A phenylalanine, set near the end of a helix and met by two helices of the starting binder, was the landmark of this site. It belonged to the target, a putative transposase helix-turn-helix domain-containing protein from Bacillales. All structures and binding outcomes here were computed, and none was tested experimentally.

Target sequence: MLRGQKVFFRASKADLDRLYACNRESARVWNECLRLAKEHFLQHGCWITKNELQKQTKRKFHLHSQTIQAVCHKYLFARQAAHQAIQQGHPARYPYKKKKYFPTKWAKDGFKIYENGKMGLSMGIHHGKRKKPIVVYASHLPKGTIKEIECCWDQGLFWL

Starting binder: MSEEEKEAVREVIRSLIAEVERRGLSQSAKIRAKESGHYMLDGLTLEEAIQAKEKILERGEREQ

Computed backbone of the complex, before any changes:
Amino acid sequence: MLRGQKVFFRASKADLDRLYACNRESARVWNECLRLAKEHFLQHGCWITKNELQKQTKRKFHLHSQTIQAVCHKYLFARQAAHQAIQQGHPARYPYKKKKYFPTKWAKDGFKIYENGKMGLSMGIHHGKRKKPIVVYASHLPKGTIKEIECCWDQGLFWL
Amino acid sequence: MSEEEKEAVREVIRSLIAEVERRGLSQSAKIRAKESGHYMLDGLTLEEAIQAKEKILERGEREQ
């Protein structure tokens, strides 16, 4: 599996603002995962399940559905990684800190690549209407199949 | 959180582990109590830690 290649890109000011908004919204998904997990822990003395976490976050954010799921998966992965490290006697902390920004990921159904480096990043469907995709122009695309795209506000880069 | 509040939460964690042992709860309850302590110190206030202790013990009792 090819792991992350950073690419330079350009976009209109409006689409750059939308990308920053996506990173803010992705952080809101992460913070909601923290809130739901804490609430469940306080009510039941155990961790919220993957299925319940995904159910409680579904369609509640201004992001493509797979983008929301990707944040939930990153939270669950971080929780499992902490669990394994603790069991091995390593210092580790379960996720607890809120974030201001979080990487936004589009899985294979969440983006379309055109010729000349143009890419459309899906924003999903709201109120029965497909939102206009975010358009970016990458200066160079890696060869081979691109399986996912990740936008990080602080770095201004995509990962493939 | 102050160092004083952190130490109070550590006392809650120690009390939880001791109470799991005293009540003779299952090995899985003992493991959960120890692992929950790692979260309590970083993620919870003192009042929340006390509430979590009660729920962890309650769950451990139901599982027997």

That landmark was Phe41, touched by the minibinder's Ser36, Tyr39 and Ala52. The binder's second helix also reached the target loop from Arg93 to Tyr96, while its third followed target residues Lys38 to Cys46. Each mutant was built on, and compared with, the best design so far, called the reference.

## Mutant 1

Ser36→Leu/Asp42→Glu sharply reduced predicted binding, and no reliable complex emerged. In the reference, binder Ser36 sat against target Phe41, while Asp42 formed a salt bridge with target Arg93 and touched Tyr96. Leucine adds bulk and glutamate moves the charge outward, so either could have spoiled a close fit.

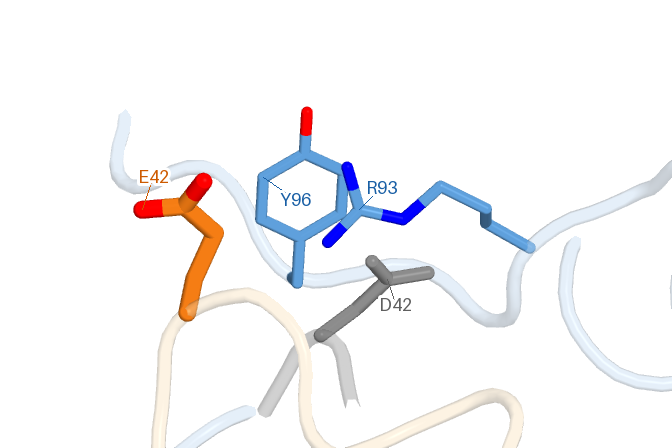
Asp42→Glu beside target Arg93 and Tyr96, with the old side chain gray, the new one orange and target residues blue. Here and below, any dashes link polar atoms that lie close in one sampled model; some don't hold up in repeat predictions, and the text doesn't count them.

## Mutant 2

His38→Asp/Gly43→Ile was predicted to be strongly deleterious. The binder's His38 had rested against target Ile86 and Tyr94, and Gly43 had only grazed target Lys38 and Tyr96. The mutations put a charge and a branched hydrocarbon into the second helix, but without a trustworthy pose their effects could not be traced.

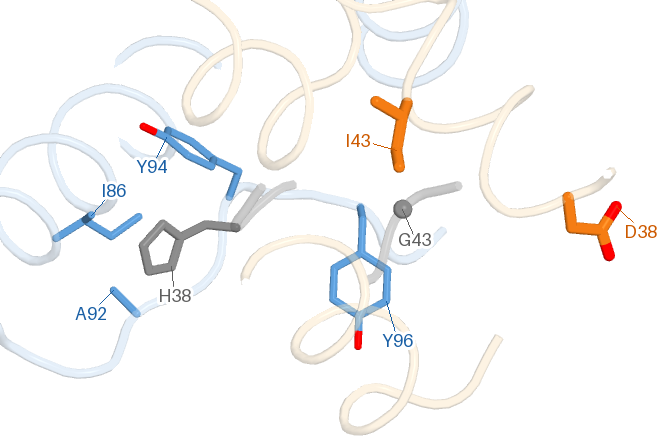
His38→Asp/Gly43→Ile laid onto the reference pose, near target Ile86, Ala92, Tyr94 and Tyr96.

## Mutant 3

With Asp42→Glu/Gln51→Asp, predicted binding fell steeply, and the binder's placement became uncertain. Besides lengthening the partner of target Arg93, this pair removed a third-helix amide that hydrogen-bonded to the backbone of target Leu42. Aspartate is shorter and normally cannot donate a hydrogen bond, making it a doubtful substitute.

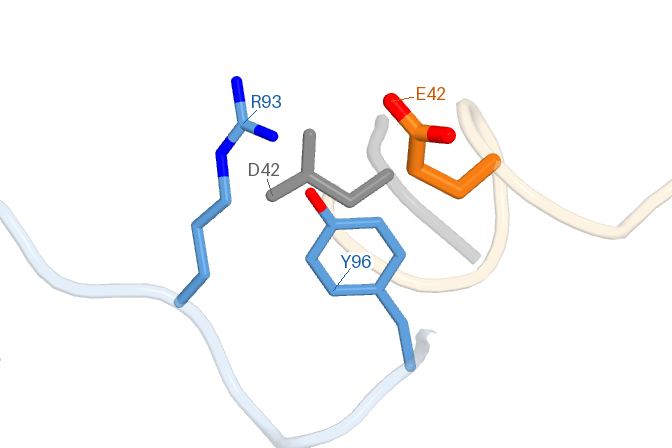
Asp42→Glu with target Arg93 and Tyr96.

## Mutant 4

Glu35→Tyr/Glu48→Met also greatly reduced predicted binding, leaving no dependable pose. Binder Glu35 had hydrogen-bonded to target His83, and Glu48 had paired with target Lys38 while leaning on Leu42. Methionine might preserve that nonpolar contact, but it cannot form a salt bridge.

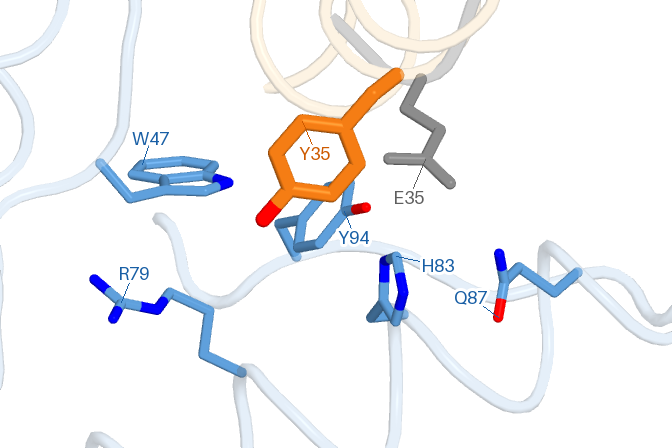
Glu35→Tyr laid onto the reference pose, among target Trp47, Arg79, His83, Gln87 and Tyr94.

## Mutant 5

The pair Tyr39→Gln/Asp42→Leu was predicted to be highly deleterious. Binder Tyr39 had nestled among the target's Phe41, Trp47 and Tyr94, an aromatic cluster well suited to another ring. Losing that ring, the charge facing target Arg93, or both plausibly explained why the complex could no longer be modelled with confidence.

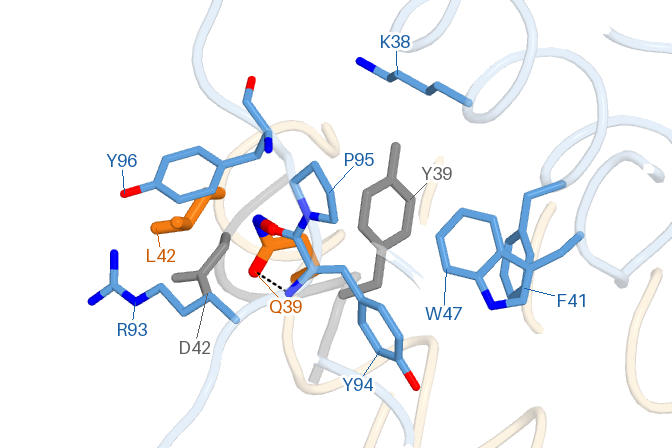
Tyr39→Gln/Asp42→Leu near target Phe41, Trp47, Arg93, Tyr94 and Tyr96.

## Mutant 6

For Leu44→Ile/Ile56→Leu, predicted binding was severely reduced, with no convincing pose. Leu44, in the loop between the binder's second and third helices, had contacted target Lys38 and Leu42, and Ile56 had covered target Gly45. The swaps only moved a branch in each side chain, suggesting that shape mattered at one position or both.

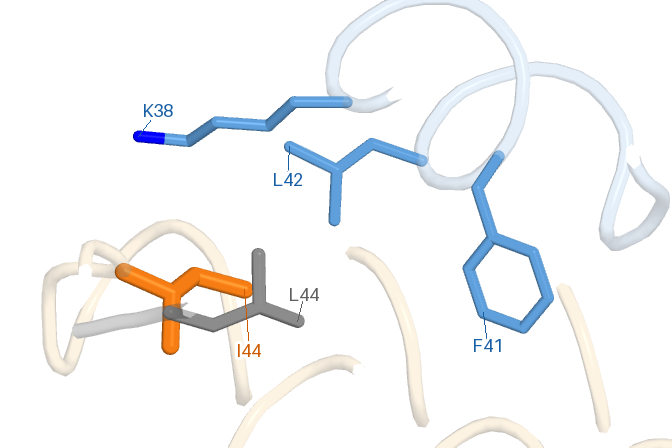
Leu44→Ile beside target Lys38, Phe41 and Leu42.

## Mutant 7

Gln51→Ser/Arg59→Thr reduced predicted binding, though less drastically. Binder Ser51 merely brushed target Leu42, apparently too short to make the glutamine's hydrogen bond. Thr59 traded the arginine's contact with target Cys46 for a hydrogen bond to the backbone of target His44, which seemingly did not cover the losses.

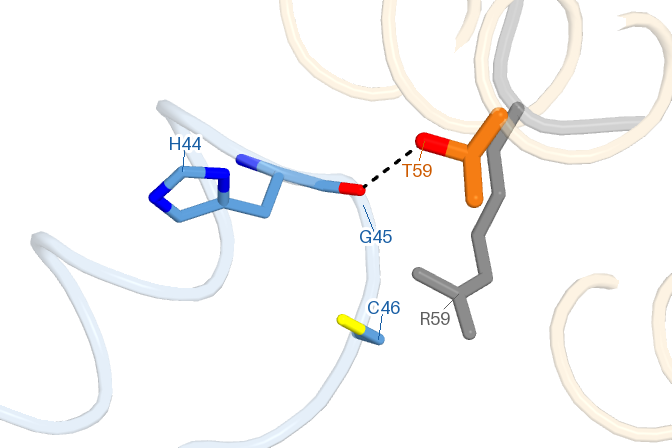
Arg59→Thr with target His44, Gly45 and Cys46.

## Mutant 8

A large drop in predicted binding followed Glu48→Ile/Gln51→Arg, and no credible pose was found. Isoleucine removed the binder's countercharge for target Lys38. Arginine can donate hydrogen bonds, but it may have been too long to take over the glutamine's link to the backbone of target Leu42.

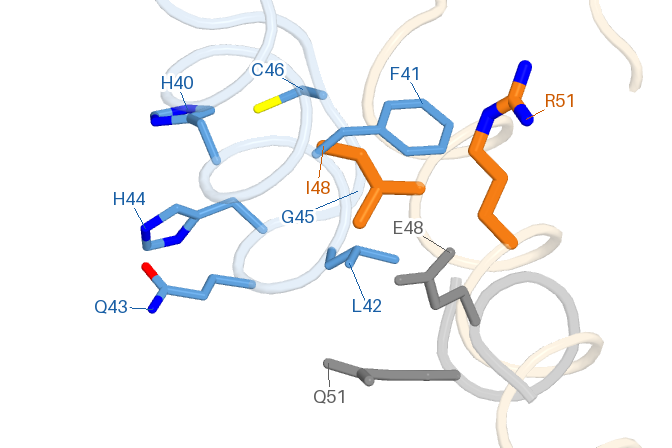
Glu48→Ile/Gln51→Arg laid onto the reference pose, along target His40 to Cys46.

## Mutant 9

Leu44→Tyr/Ala52→Ser was predicted to be markedly deleterious. The binder's loop leucine, next to target Lys38 and Leu42, became a broad ring, and the alanine facing target Phe41 gained a hydroxyl. Crowding or misplaced polarity were possible causes, although the pose was too uncertain to tell.

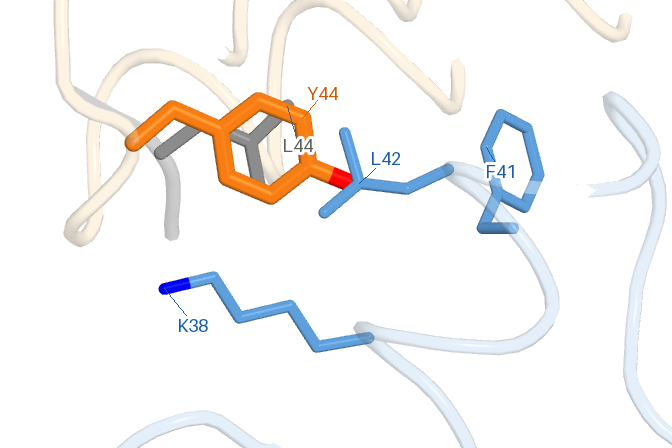
Leu44→Tyr beside target Lys38, Phe41 and Leu42.

## Mutant 10

Gly37→Leu/His38→Asp improved predicted binding. Binder Asp38 kept the histidine's contacts with target Ile86 and Tyr94 and added a hydrogen bond to Gln87. Elsewhere, binder Met40 met target Phe41, and Asp42 bonded to the backbone of target Tyr94. The binder's Glu35 lost its bond to target His83, Asp42 left target Tyr96, and Leu44 left target Lys38.

Position 37 made no lasting target contact before or after, but leucine favors a helix far more than glycine does and may have steadied this one. Both mutations entered the reference.

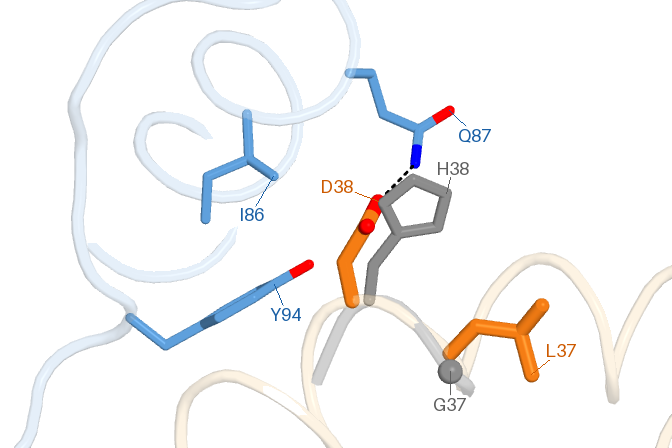
Gly37→Leu/His38→Asp with target Ile86, Gln87 and Tyr94, the old binder laid onto the new pose.

## Mutant 11

Gln27→Ser/Gly43→Ile was predicted to be beneficial, and both were carried forward. Binder position 27 stayed clear of the target, whereas Ile43 lay against target Lys38 and Tyr94, offering hydrocarbon to the lysine's chain and the tyrosine's ring. Binder Asp38 gained hydrogen bonds to target His83 and Tyr94, and Leu44 regained target Lys38, although Tyr39 lost target Trp47.

Asp38 and Ile43 had fared badly together in mutant 2. The binder now also carried Leu37 and Ser27, so the value of that pair apparently depended on its background.

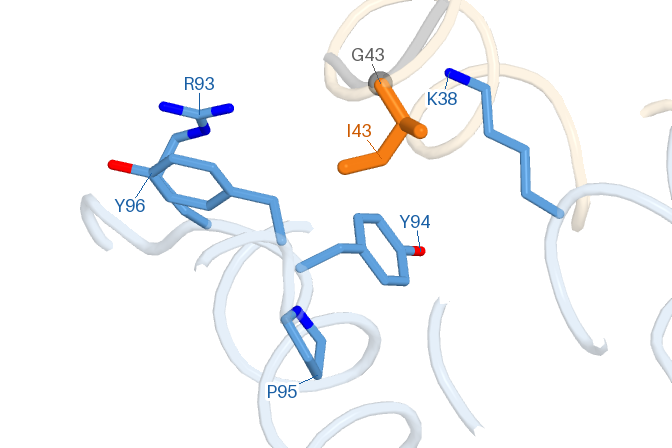
Gly43→Ile with target Lys38 and the loop from Arg93 to Tyr96.

## Mutant 12

Predicted binding was much reduced by Gln51→Asp/Lys55→Glu. Binder Asp51 lost both the hydrogen bond and the close contact with target Leu42. Glu55 kept the lysine's contact with target Gln43 and extended to His44 and Gly45, but to no net benefit. Adding two acids near Glu48 may also have strained the binder's third helix.

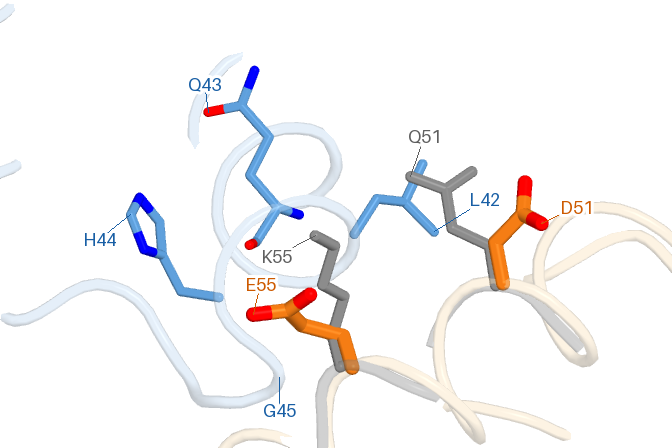
Gln51→Asp/Lys55→Glu along target Leu42, Gln43, His44 and Gly45.

## Mutant 13

Asp38→His/Ile43→Gln left predicted binding essentially unchanged, and the reference stayed. The restored histidine still touched target Ile86 and Tyr94, without the aspartate's hydrogen bonds. Binder Gln43 gave up target Lys38 but stayed against Tyr94 and bonded to its backbone. Gains and losses may have cancelled; in any case, neither Asp38 nor Ile43 appeared indispensable.

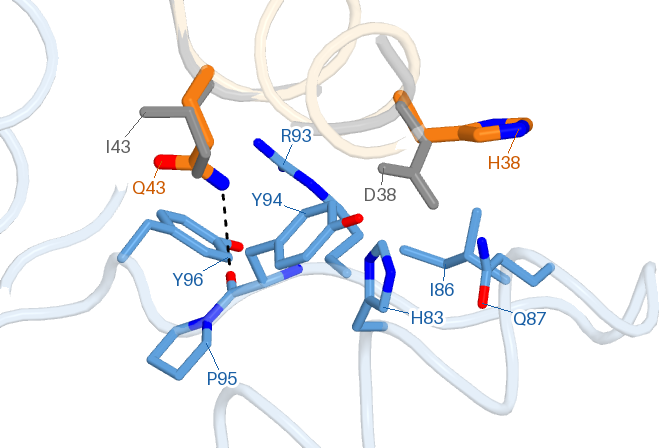
Asp38→His/Ile43→Gln near target His83, Ile86, Gln87 and Tyr94.

## Mutant 14

The pair Glu48→Asp/Lys55→Arg was predicted to be strongly deleterious. Yet binder Asp48 retained the salt bridge to target Lys38 and the contact with Leu42, and Arg55 still met target Gln43. Binder Ile43 shifted from target Lys38 to Tyr96, but the contacts did not explain so large a loss.

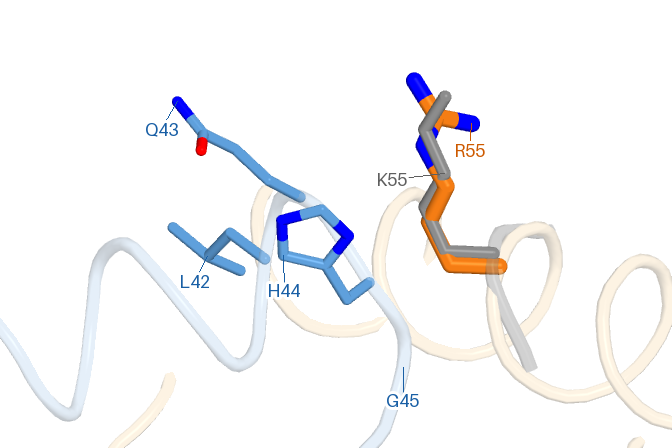
Lys55→Arg along target Leu42, Gln43, His44 and Gly45.

## Mutant 15

With Ile31→Asn/Gly60→Ala, predicted binding improved, and this mutant became the reference. Neither position made sustained contact with the target, before or after. Binder Tyr39 recovered target Trp47, while Asp38 lost its bonds to target His83 and Tyr94. The effect was presumably indirect, perhaps through alanine firming up the third helix, though the two mutations were never separated.

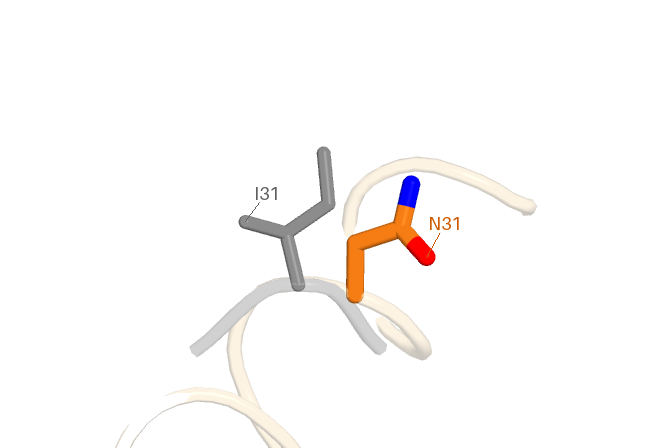
Ile31→Asn, with no target residue near enough to be drawn.

## Mutant 16

Glu35→Gly/Leu44→Ile greatly reduced predicted binding and yielded no reliable pose. Binder Glu35 by now only skimmed target His83, but glycine could have loosened the second helix. Leu44 had been fitted against target Lys38, Phe41 and Leu42, and its replacement again accompanied a large loss, as in mutants 6 and 9.

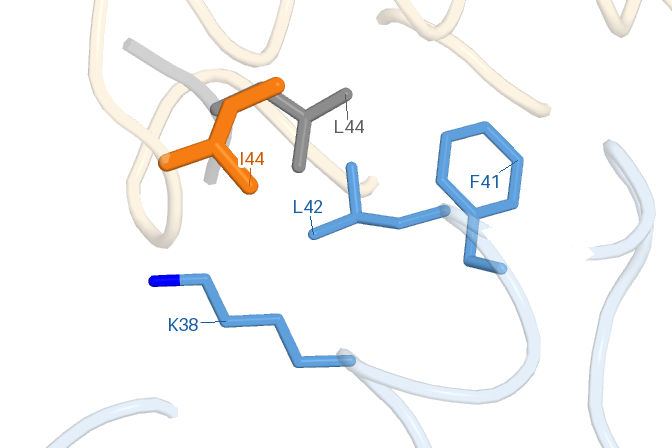
Leu44→Ile beside target Lys38, Phe41 and Leu42.

## Mutant 17

Asp42→Glu/Ile56→Phe was predicted to be highly deleterious. Binder Glu42 kept the salt bridge to target Arg93 and the bond to the backbone of Tyr94, but lost its own backbone's bond to Arg93 and its snug contact with Tyr94. Phe56 scarcely reached target Gly45, and Asp38 regained a bond to target Tyr94. The larger side chains seemed to fit less closely.

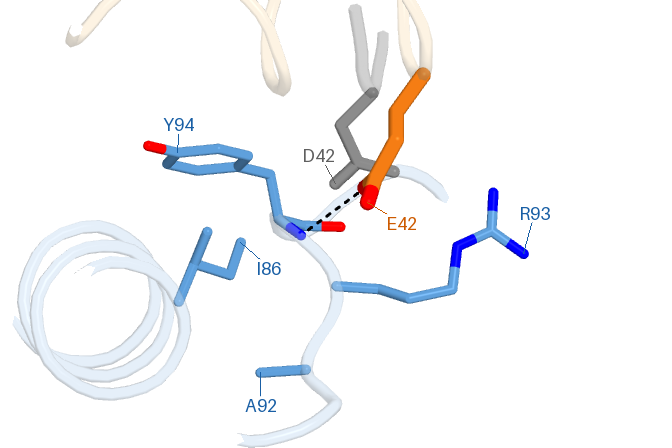
Asp42→Glu with target Ile86, Ala92, Arg93 and Tyr94.

## What the target wanted

The best design was mutant 15, carrying Gln27→Ser/Ile31→Asn/Gly37→Leu/His38→Asp/Gly43→Ile/Gly60→Ala. Its interface was confidently modelled, and its predicted binding was greatly improved over the start.

Final binder: MSEEEKEAVREVIRSLIAEVERRGLSSSAKNRAKESLDYMLDILTLEEAIQAKEKILERAEREQ

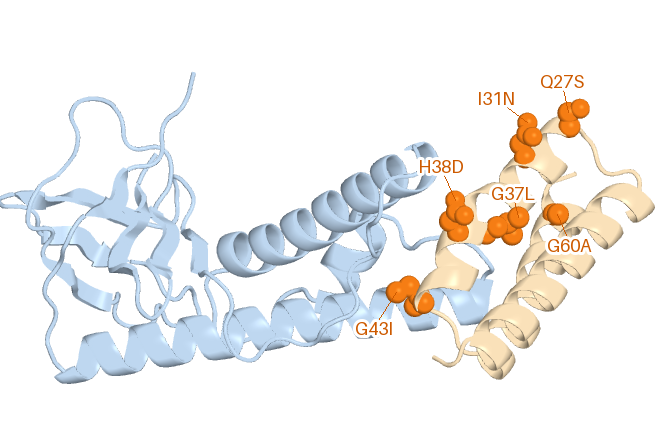
The whole final complex, with the target pale blue, the binder pale orange and the side chains that differ from the start as orange spheres.

Because mutations came in pairs, preferences at single positions remained inferences. The predictions favored a binder that surrounded target Phe41 with small residues at 36 and 52, nonpolar Met40 and Leu44, and an aromatic Tyr39 that also reached target Trp47 and Tyr94. They favored two acids of particular length, Asp42 for target Arg93 and Glu48 for target Lys38. Along the binder's third helix, they favored Gln51 bonding to the backbone of target Leu42, with Lys55, Ile56 and Arg59 against target Gln43, Gly45 and Cys46.

There was more freedom near target Tyr94, where the binder's Asp38 with Ile43 and His38 with Gln43 were predicted to serve about equally. Every gain included the replacement of a helical glycine, at binder position 37, 43 or 60. What the predictions argued against was disturbing binder positions 42, 44, 48 and 51, where every substitution tried, even one preserving charge or hydrophobicity, came with weaker predicted binding.